User: The target is TadA, the Flp pilus assembly ATPase from Rhizobiaceae: MPSALLGRNDFYNFLRTAIVNQVTILISGGTSTGKTTFLNACLHCVPEHERILTLEDTLELSPPHKNVVSLLASKGNQGTSNVTIQDLLEASLRMRPDRLFVGEVRGAEVFSFIQAVNTGHPGSMCTVHADRPSAAYERLALMVMQSGMAPTLTKTELIDYIKSIIPVVVQLGRENGRRGVSEIFYARAKNGN

The starting design is a 63-residue minibinder: GFTEEEEEELEKYLNKFFQRYIEILRKLEESKDEEERKKLRKELSEMTDTFAEIMKYVKRKRQ

Backbone model:
């Protein structure tokens, strides 16, 4: 399903504009909605001079940039050391990235990703498996809670914090048999910051 | 940063803005009239420029 969402969709100019202006976007989608293909298209919109780090379990992202470090976790792979996406994300912050692209977040790395965006990496992106924007935020909060990364925050506080850092969700889905962007959602940030 | 009232107004504006954006994309999928399609694409382009200006403003205000 290469680039079908981008090639059919007059959405390209919005996407390029958002990415050039370092808008942090969460890509949410269910099974077979094209999350990885969409994220790959986003990478092609990132300015050429930027230093890009990609973090994946399986090598699927193909950024065209010259200044790229592609980091591959070994947790789901046979043969080598046990390196998680969380490990790679922590290491990546010492590599002076302009932006981080995480193929899909599933666990502890969510909190570290949010902190990275908040501390100097705006316009970084990741995908999450969810069927609507509110579910995407809830799923991120639950991943953080289950990982123990922010034990003093309640679910509600985590959701509010995540929304303050990642206020835009692009929801991928199917409508009348068509795949595409079904919703763009802007989340209200509580407490103004 | 933004006051709570300003955050609420921004939320309402941007979500209505995005609803219109998605609506135009859907109309483009249905439309066979090239003049209508050209008009709709112009509207998307103008909305995209407006979005960029809003996000730059938001970024400045939150610094």
């Amino acid at each position: 399903m290469p680039s079908a969402l981008l090639g059919r969709n007059d959405f390209y100019n919005f996407l390029r504009t958002a990415i050039v202006n370092q808008v942090t976007i969460l890509i949410s989608g269910g099974t077979s909605t094209g999350k990885t293909t969409f994220l790959n298209a986003c990478l092609h919109c990132v300015p050429e001079h930027e230093r890009i780090l990609t973090l994946e379990d399986t090598l699927e992202l193909s950024p065209p940039h010259k200044n790229v470090v592609s980091l591959l976790a070994s947790k789901g792979n046979q043969g080598t050391s046990n390196v998680t996406i969380q490990d790679l994300l922590e290491a990546s912050l010492r590599m002076r990235p302009d932006r981080l692209f995480v193929g899909e977040v599933r666990g502890a790395e969510v909190f570290s990703f949010i902190q990275a965006v908040n501390t100097g990496h705006p316009g970084s992106m990741c995908t999450v498996h969810a069927d609507r924007p509110s579910a995407a935020y809830e799923r991120l909060a639950l991943m953080v809670m289950q990982s123990g990364m922010a034990p003093t925050l309640t679910k509600t506080e985590l959701i509010d914090y995540i929304k303050s850092i990642i206020p835009v969700v692009v929801q991928l889905g199917r409508e009348n048999g068509r795949r595409g962007v079904s919703e763009i959602f802007y989340a209200r940030a509580k407490n103004g910051n | 940063g933004f006051t709570e009232e300003e955050e609420e107004e921004l939320e309402k504006y941007l979500n209505k803005f995005f609803q219109r954006y998605i609506e135009i994309l859907r109309k483009l999928e249905e439309s066979k009239d090239e003049e209508e399609r050209k008009k709709l694409r112009k509207e998307l382009s103008e909305m995209t420029d407006t979005f960029a200006e809003i996000m730059k403003y938001v970024k400045r205000k939150r610094q």

How does it sit?

Model: All structures and outcomes here are computed predictions, not measurements. The binder's first helix follows the target strand from V181 to Y186 and reaches loop residue R188. Its second lies against the target helix bearing D10, F14 and T17.

User: Binder R26 forms a salt bridge with target E175. How does R26Y change affinity?

Model: It probably leaves it unchanged, so the start remains the current lead. Tyrosine rests on target M1 and P2, perhaps offsetting the lost bridge.

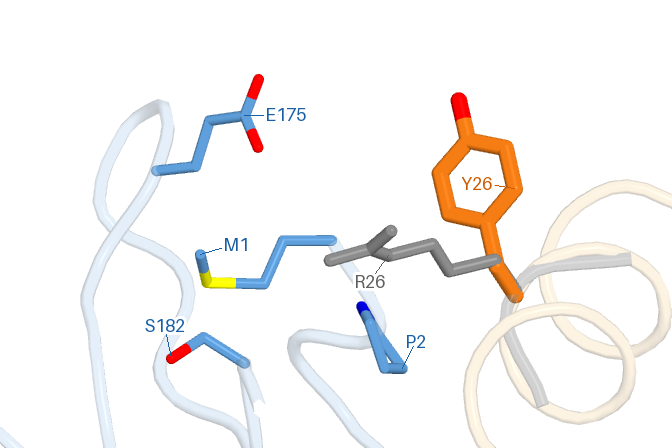
R26Y, old side chain gray and new orange, with target M1, P2 and E175 in blue. Throughout, dashed lines are the polar contacts of just the one model drawn; the text counts only contacts that most of the models share.

User: Binder E8 touches target R188, and binder K56 grazes target N21. Is E8D with K56G likely to make the binder stickier?

Model: No, likely unchanged, so neither is kept. Aspartate pairs with target R188, while glycine gives up a contact that seems marginal.

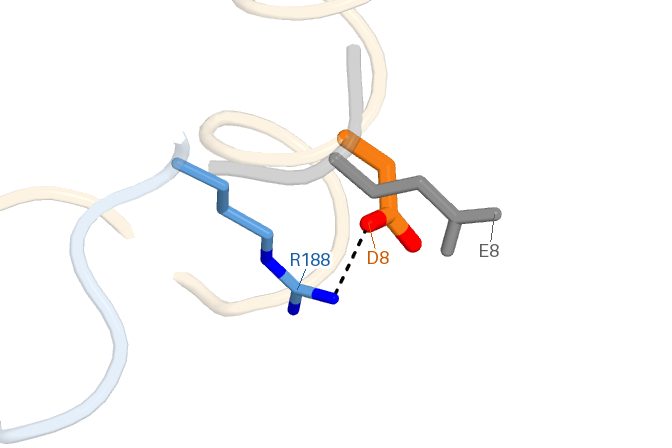
E8D beside target R188.

User: Binder E11 also leans on target R188. Is the E11D mutant predicted to bind more strongly?

Model: No, it is predicted to bind more weakly. It cannot be placed reliably on the target, so contacts offer no explanation.

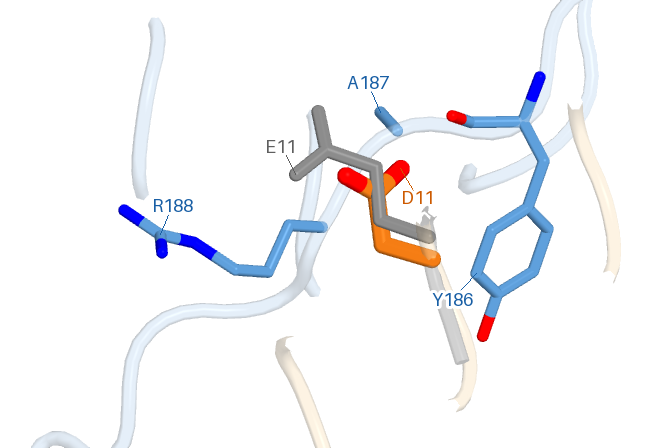
E11D with target Y186, A187 and R188.

User: Binder E11 meets target R188, and binder I22 meets target V181 and I184. Does E11A with I22L hold the target more firmly?

Model: Yes, far more firmly in the prediction, and this becomes the current lead. Alanine still touches target R188, which now pairs with binder E8, and leucine adds target E183 to its contacts. Better strand packing and less crowding of acids may both help.

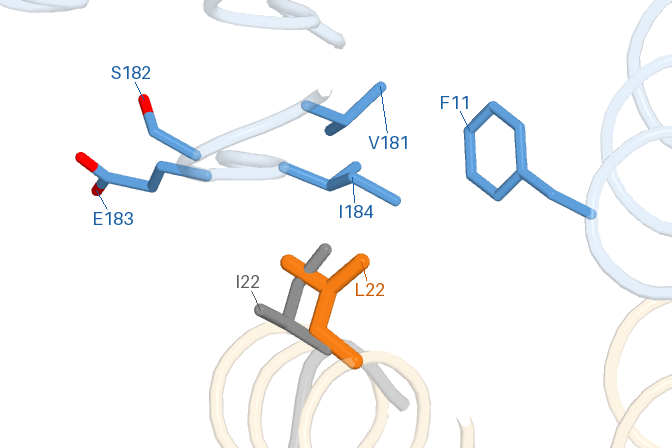
I22L against target V181, E183 and I184.

User: In this lead, binder E4 makes a salt bridge to target R188. What does E4M do to affinity?

Model: It probably lowers it. Methionine only brushes target N191, and binder E7 leaves target A189. Losing the charge pair is the likely cost.

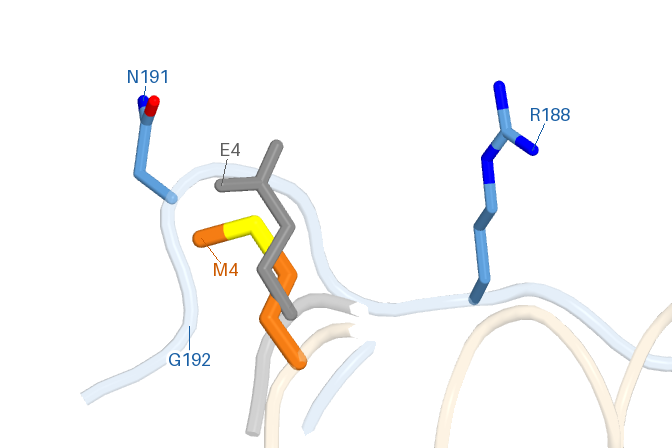
E4M near target R188 and N191.

User: Binder A52 skims target T17 and N21, and binder K59 hydrogen-bonds to target Q22. Is A52K with K59L likely to be stickier?

Model: No, likely far less sticky. The new lysine meets target T17 and the leucine target N21. The bond to Q22 disappears, as does binder R41's bridge to target D10. Either edit could be responsible.

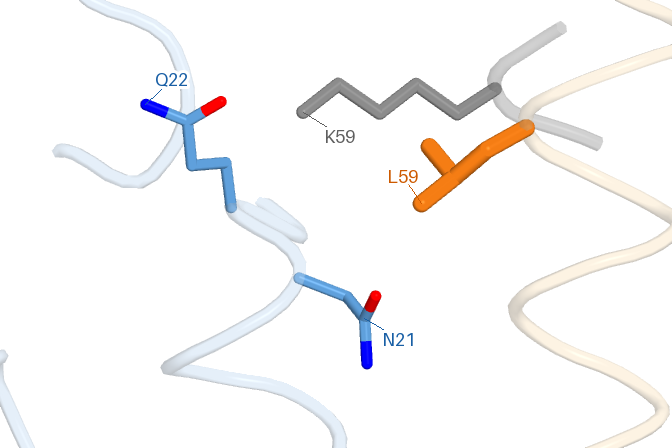
K59L with target N21 and Q22.

User: Binder L22 nestles against target V181, E183 and I184, and binder E29 pairs with target R178. Is L22Y with E29F predicted to bind more strongly?

Model: No, predicted binding is much weaker, and no dependable arrangement emerges. Tyrosine may be too bulky, and phenylalanine cannot keep the salt bridge, but these are guesses.

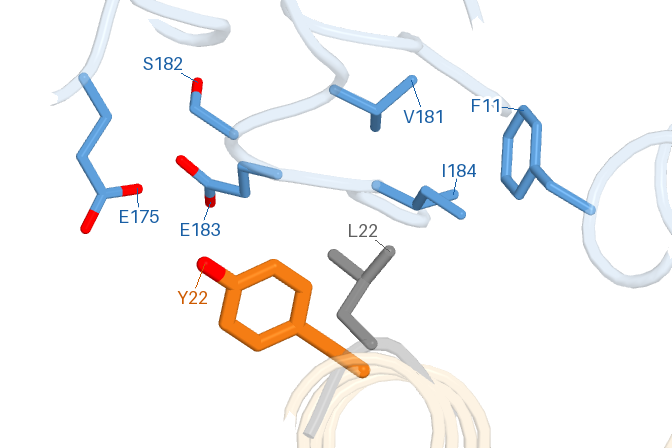
L22Y, overlaid on the earlier design's pose, with target V181, E183 and I184.

User: Binder E7 touches target A189, while binder Y21 contacts target F14 and hydrogen-bonds to target D10's backbone. I'm curious whether E7A with Y21H grips more firmly than the current lead.

Model: No, the computed grip is far looser. The mutant's placement is uncertain, though histidine may cover the target's aromatic patch poorly.

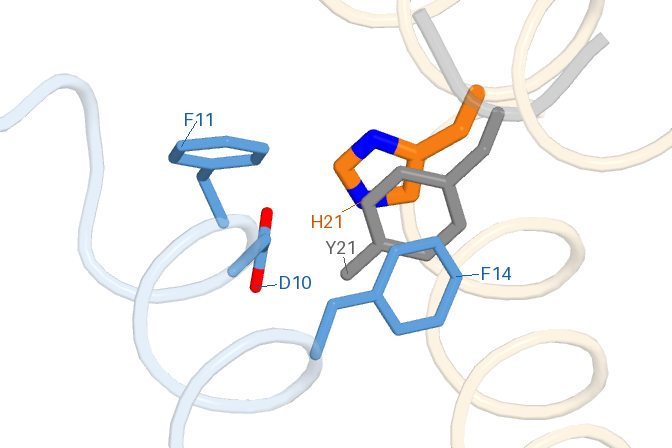
Y21H with target D10, F11 and F14.

User: Binder A11 sits on target R188, and binder T48 just reaches target N13 and T17. How does A11E with T48I change affinity?

Model: It probably lowers it greatly, even though glutamate forms a salt bridge with target R188 and isoleucine contacts target N13. These contacts don't explain the drop.

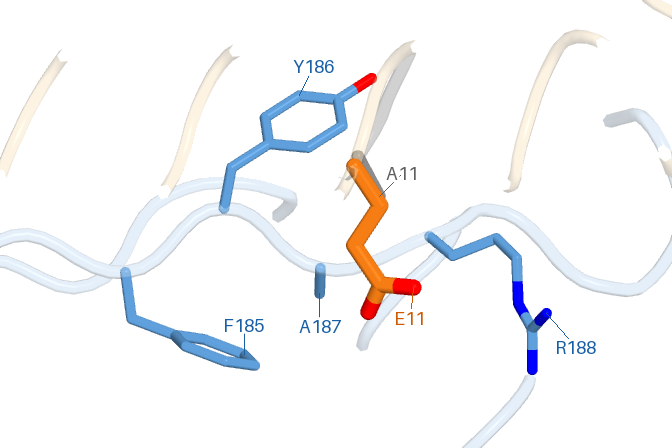
A11E alongside target F185 through R188.

User: Is E4D, which shortens the binder acid paired with target R188, likely to add stickiness?

Model: No, likely unchanged, and it is not kept. Aspartate hydrogen-bonds to target N191's backbone, perhaps compensating as binder positions 4 and 8 lose their bridges to target R188.

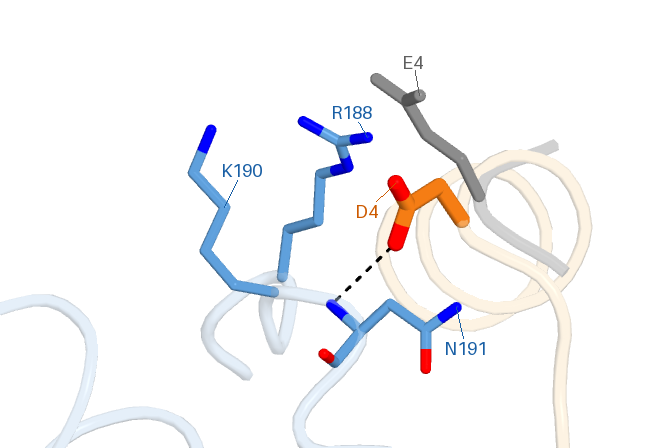
E4D near target R188, K190 and N191.

User: Binder L28 grazes target D10, as binder T48 does target N13 and T17. Is L28H with T48Q predicted to bind more strongly?

Model: No, weaker binding is expected. Histidine finds no stable partner, while glutamine lies on target N13 and F14. Binder M55 and K59 lose target V23 and Q22, suggesting that the second helix shifts.

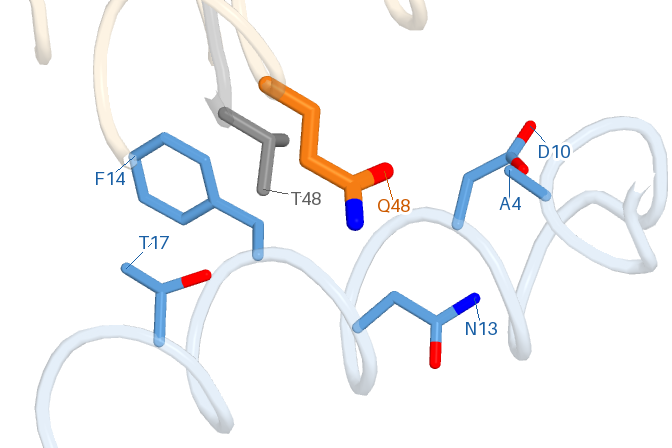
T48Q with target N13, F14 and T17.

User: Binder L14 rests on target Y186. Does L14M leave the target more firmly bound?

Model: Yes, more firmly as modelled, making this the current lead. Methionine keeps that contact, and binder F18 also reaches target Y186, though binder R62 loses its hydrogen bond there. The flexible side chain may fit the ring better.

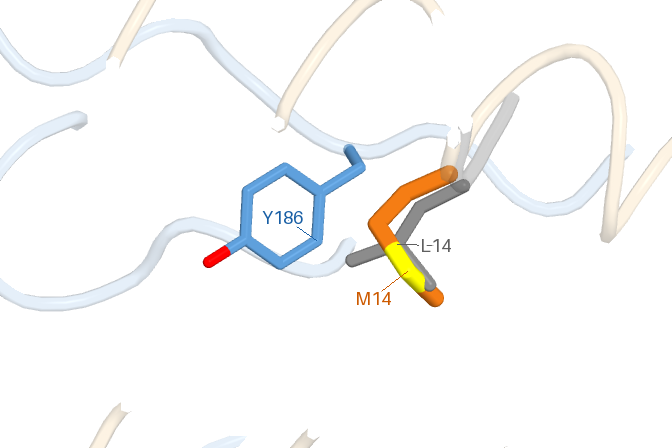
L14M against target Y186.

User: Binder F51 covers target F14, T17 and A18, and binder K59 bonds to target Q22. How does F51V with K59L affect affinity?

Model: It probably lowers it sharply. Valine retains only target F14, and leucine trades the hydrogen bond for contact with target N21. Both losses plausibly matter.

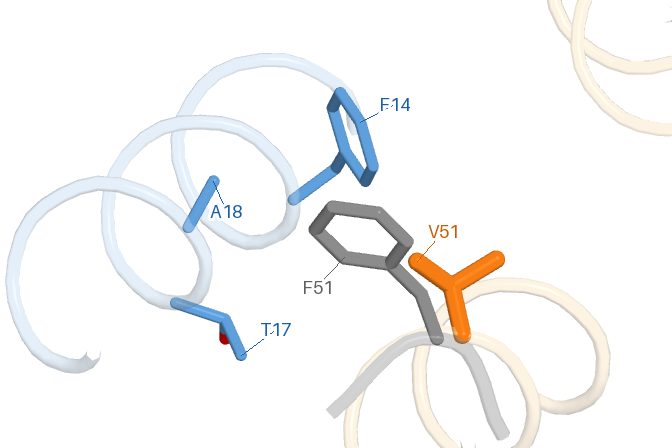
F51V facing target F14, T17 and A18.

User: Binder Y21 now lies against target F11 and F14. Is Y21F likely to be stickier?

Model: No, likely unchanged, so tyrosine stays. Phenylalanine keeps both contacts, suggesting that the ring matters more than the hydroxyl.

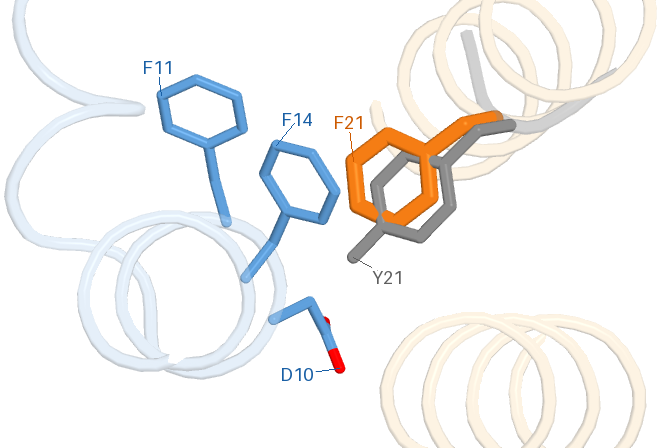
Y21F with target D10, F11 and F14.

User: Binder R62 only brushes target Y186 and A189. Is the R62M mutant predicted to bind more strongly?

Model: No, it is predicted to bind far more weakly. Methionine just grazes target S164, and such light contacts don't account for so large a loss.

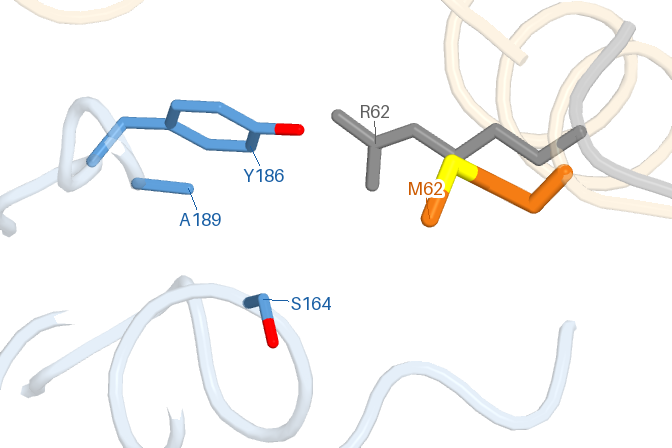
R62M near target S164, Y186 and A189.

User: Binder E8 lies against target R188 in a salt bridge. Would E8D alone give a firmer hold than the current lead has?

Model: No, the expected hold is about as firm, so glutamate stays. Aspartate preserves both packing and bridge, so either length seems to serve.

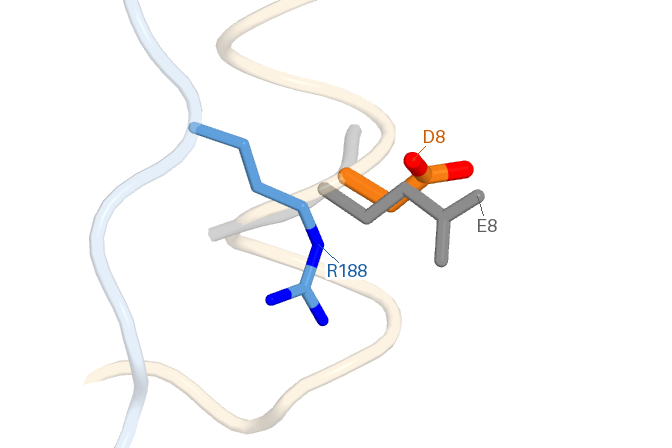
E8D beside target R188.

User: Binder A11 contacts target R188. How does A11E alone change affinity?

Model: It probably lowers it. Glutamate still touches target R188, but binder E8 loses its packing there. Since aspartate also fares poorly, this position seems to prefer a small, uncharged residue.

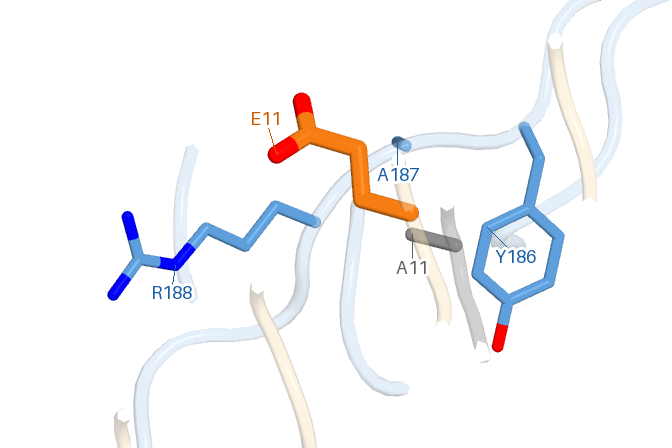
A11E with target Y186, A187 and R188.

User: Which design comes out best?

Model: The one carrying E11A, L14M and I22L, predicted to bind far better than the start, with a confidently modelled interface: GFTEEEEEELAKYMNKFFQRYLEILRKLEESKDEEERKKLRKELSEMTDTFAEIMKYVKRKRQ

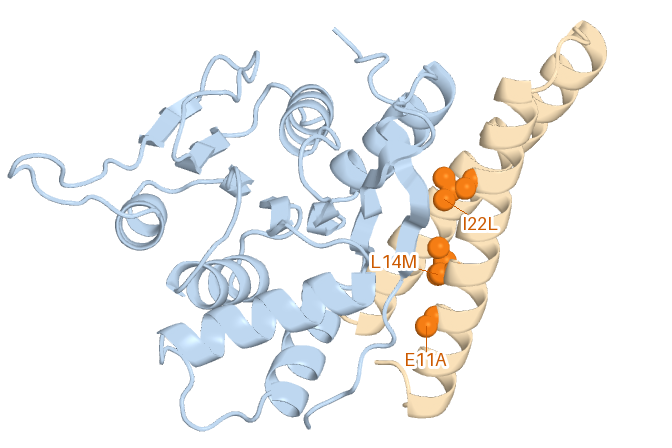
The final complex, target pale blue and binder pale orange, with side chains that differ from the start as orange spheres.

User: What does this target want from a binder?

Model: The predictions favor a hydrophobic core. Binder M14 and F18 meet target Y186, whose backbone hydrogen-bonds to binder N15. Binder L22 lies along target V181 to I184, though its benefit is never isolated. Tyrosine or phenylalanine at binder position 21 covers target F11 and F14, and binder F51 covers target F14, T17 and A18.

Around that core, they favor acids at binder positions 4 and 8 near target R188, with alanine at binder position 11. They also favor keeping binder R41 on target D10, binder K59 on target Q22, and binder R62 despite its sparse contacts.

They argue against an acid at binder position 11 and methionine at 4 or 62. Histidine at 21, tyrosine at 22, larger residues at 48, valine at 51 and leucine at 59 also look risky in the binder, although each appears only alongside another edit.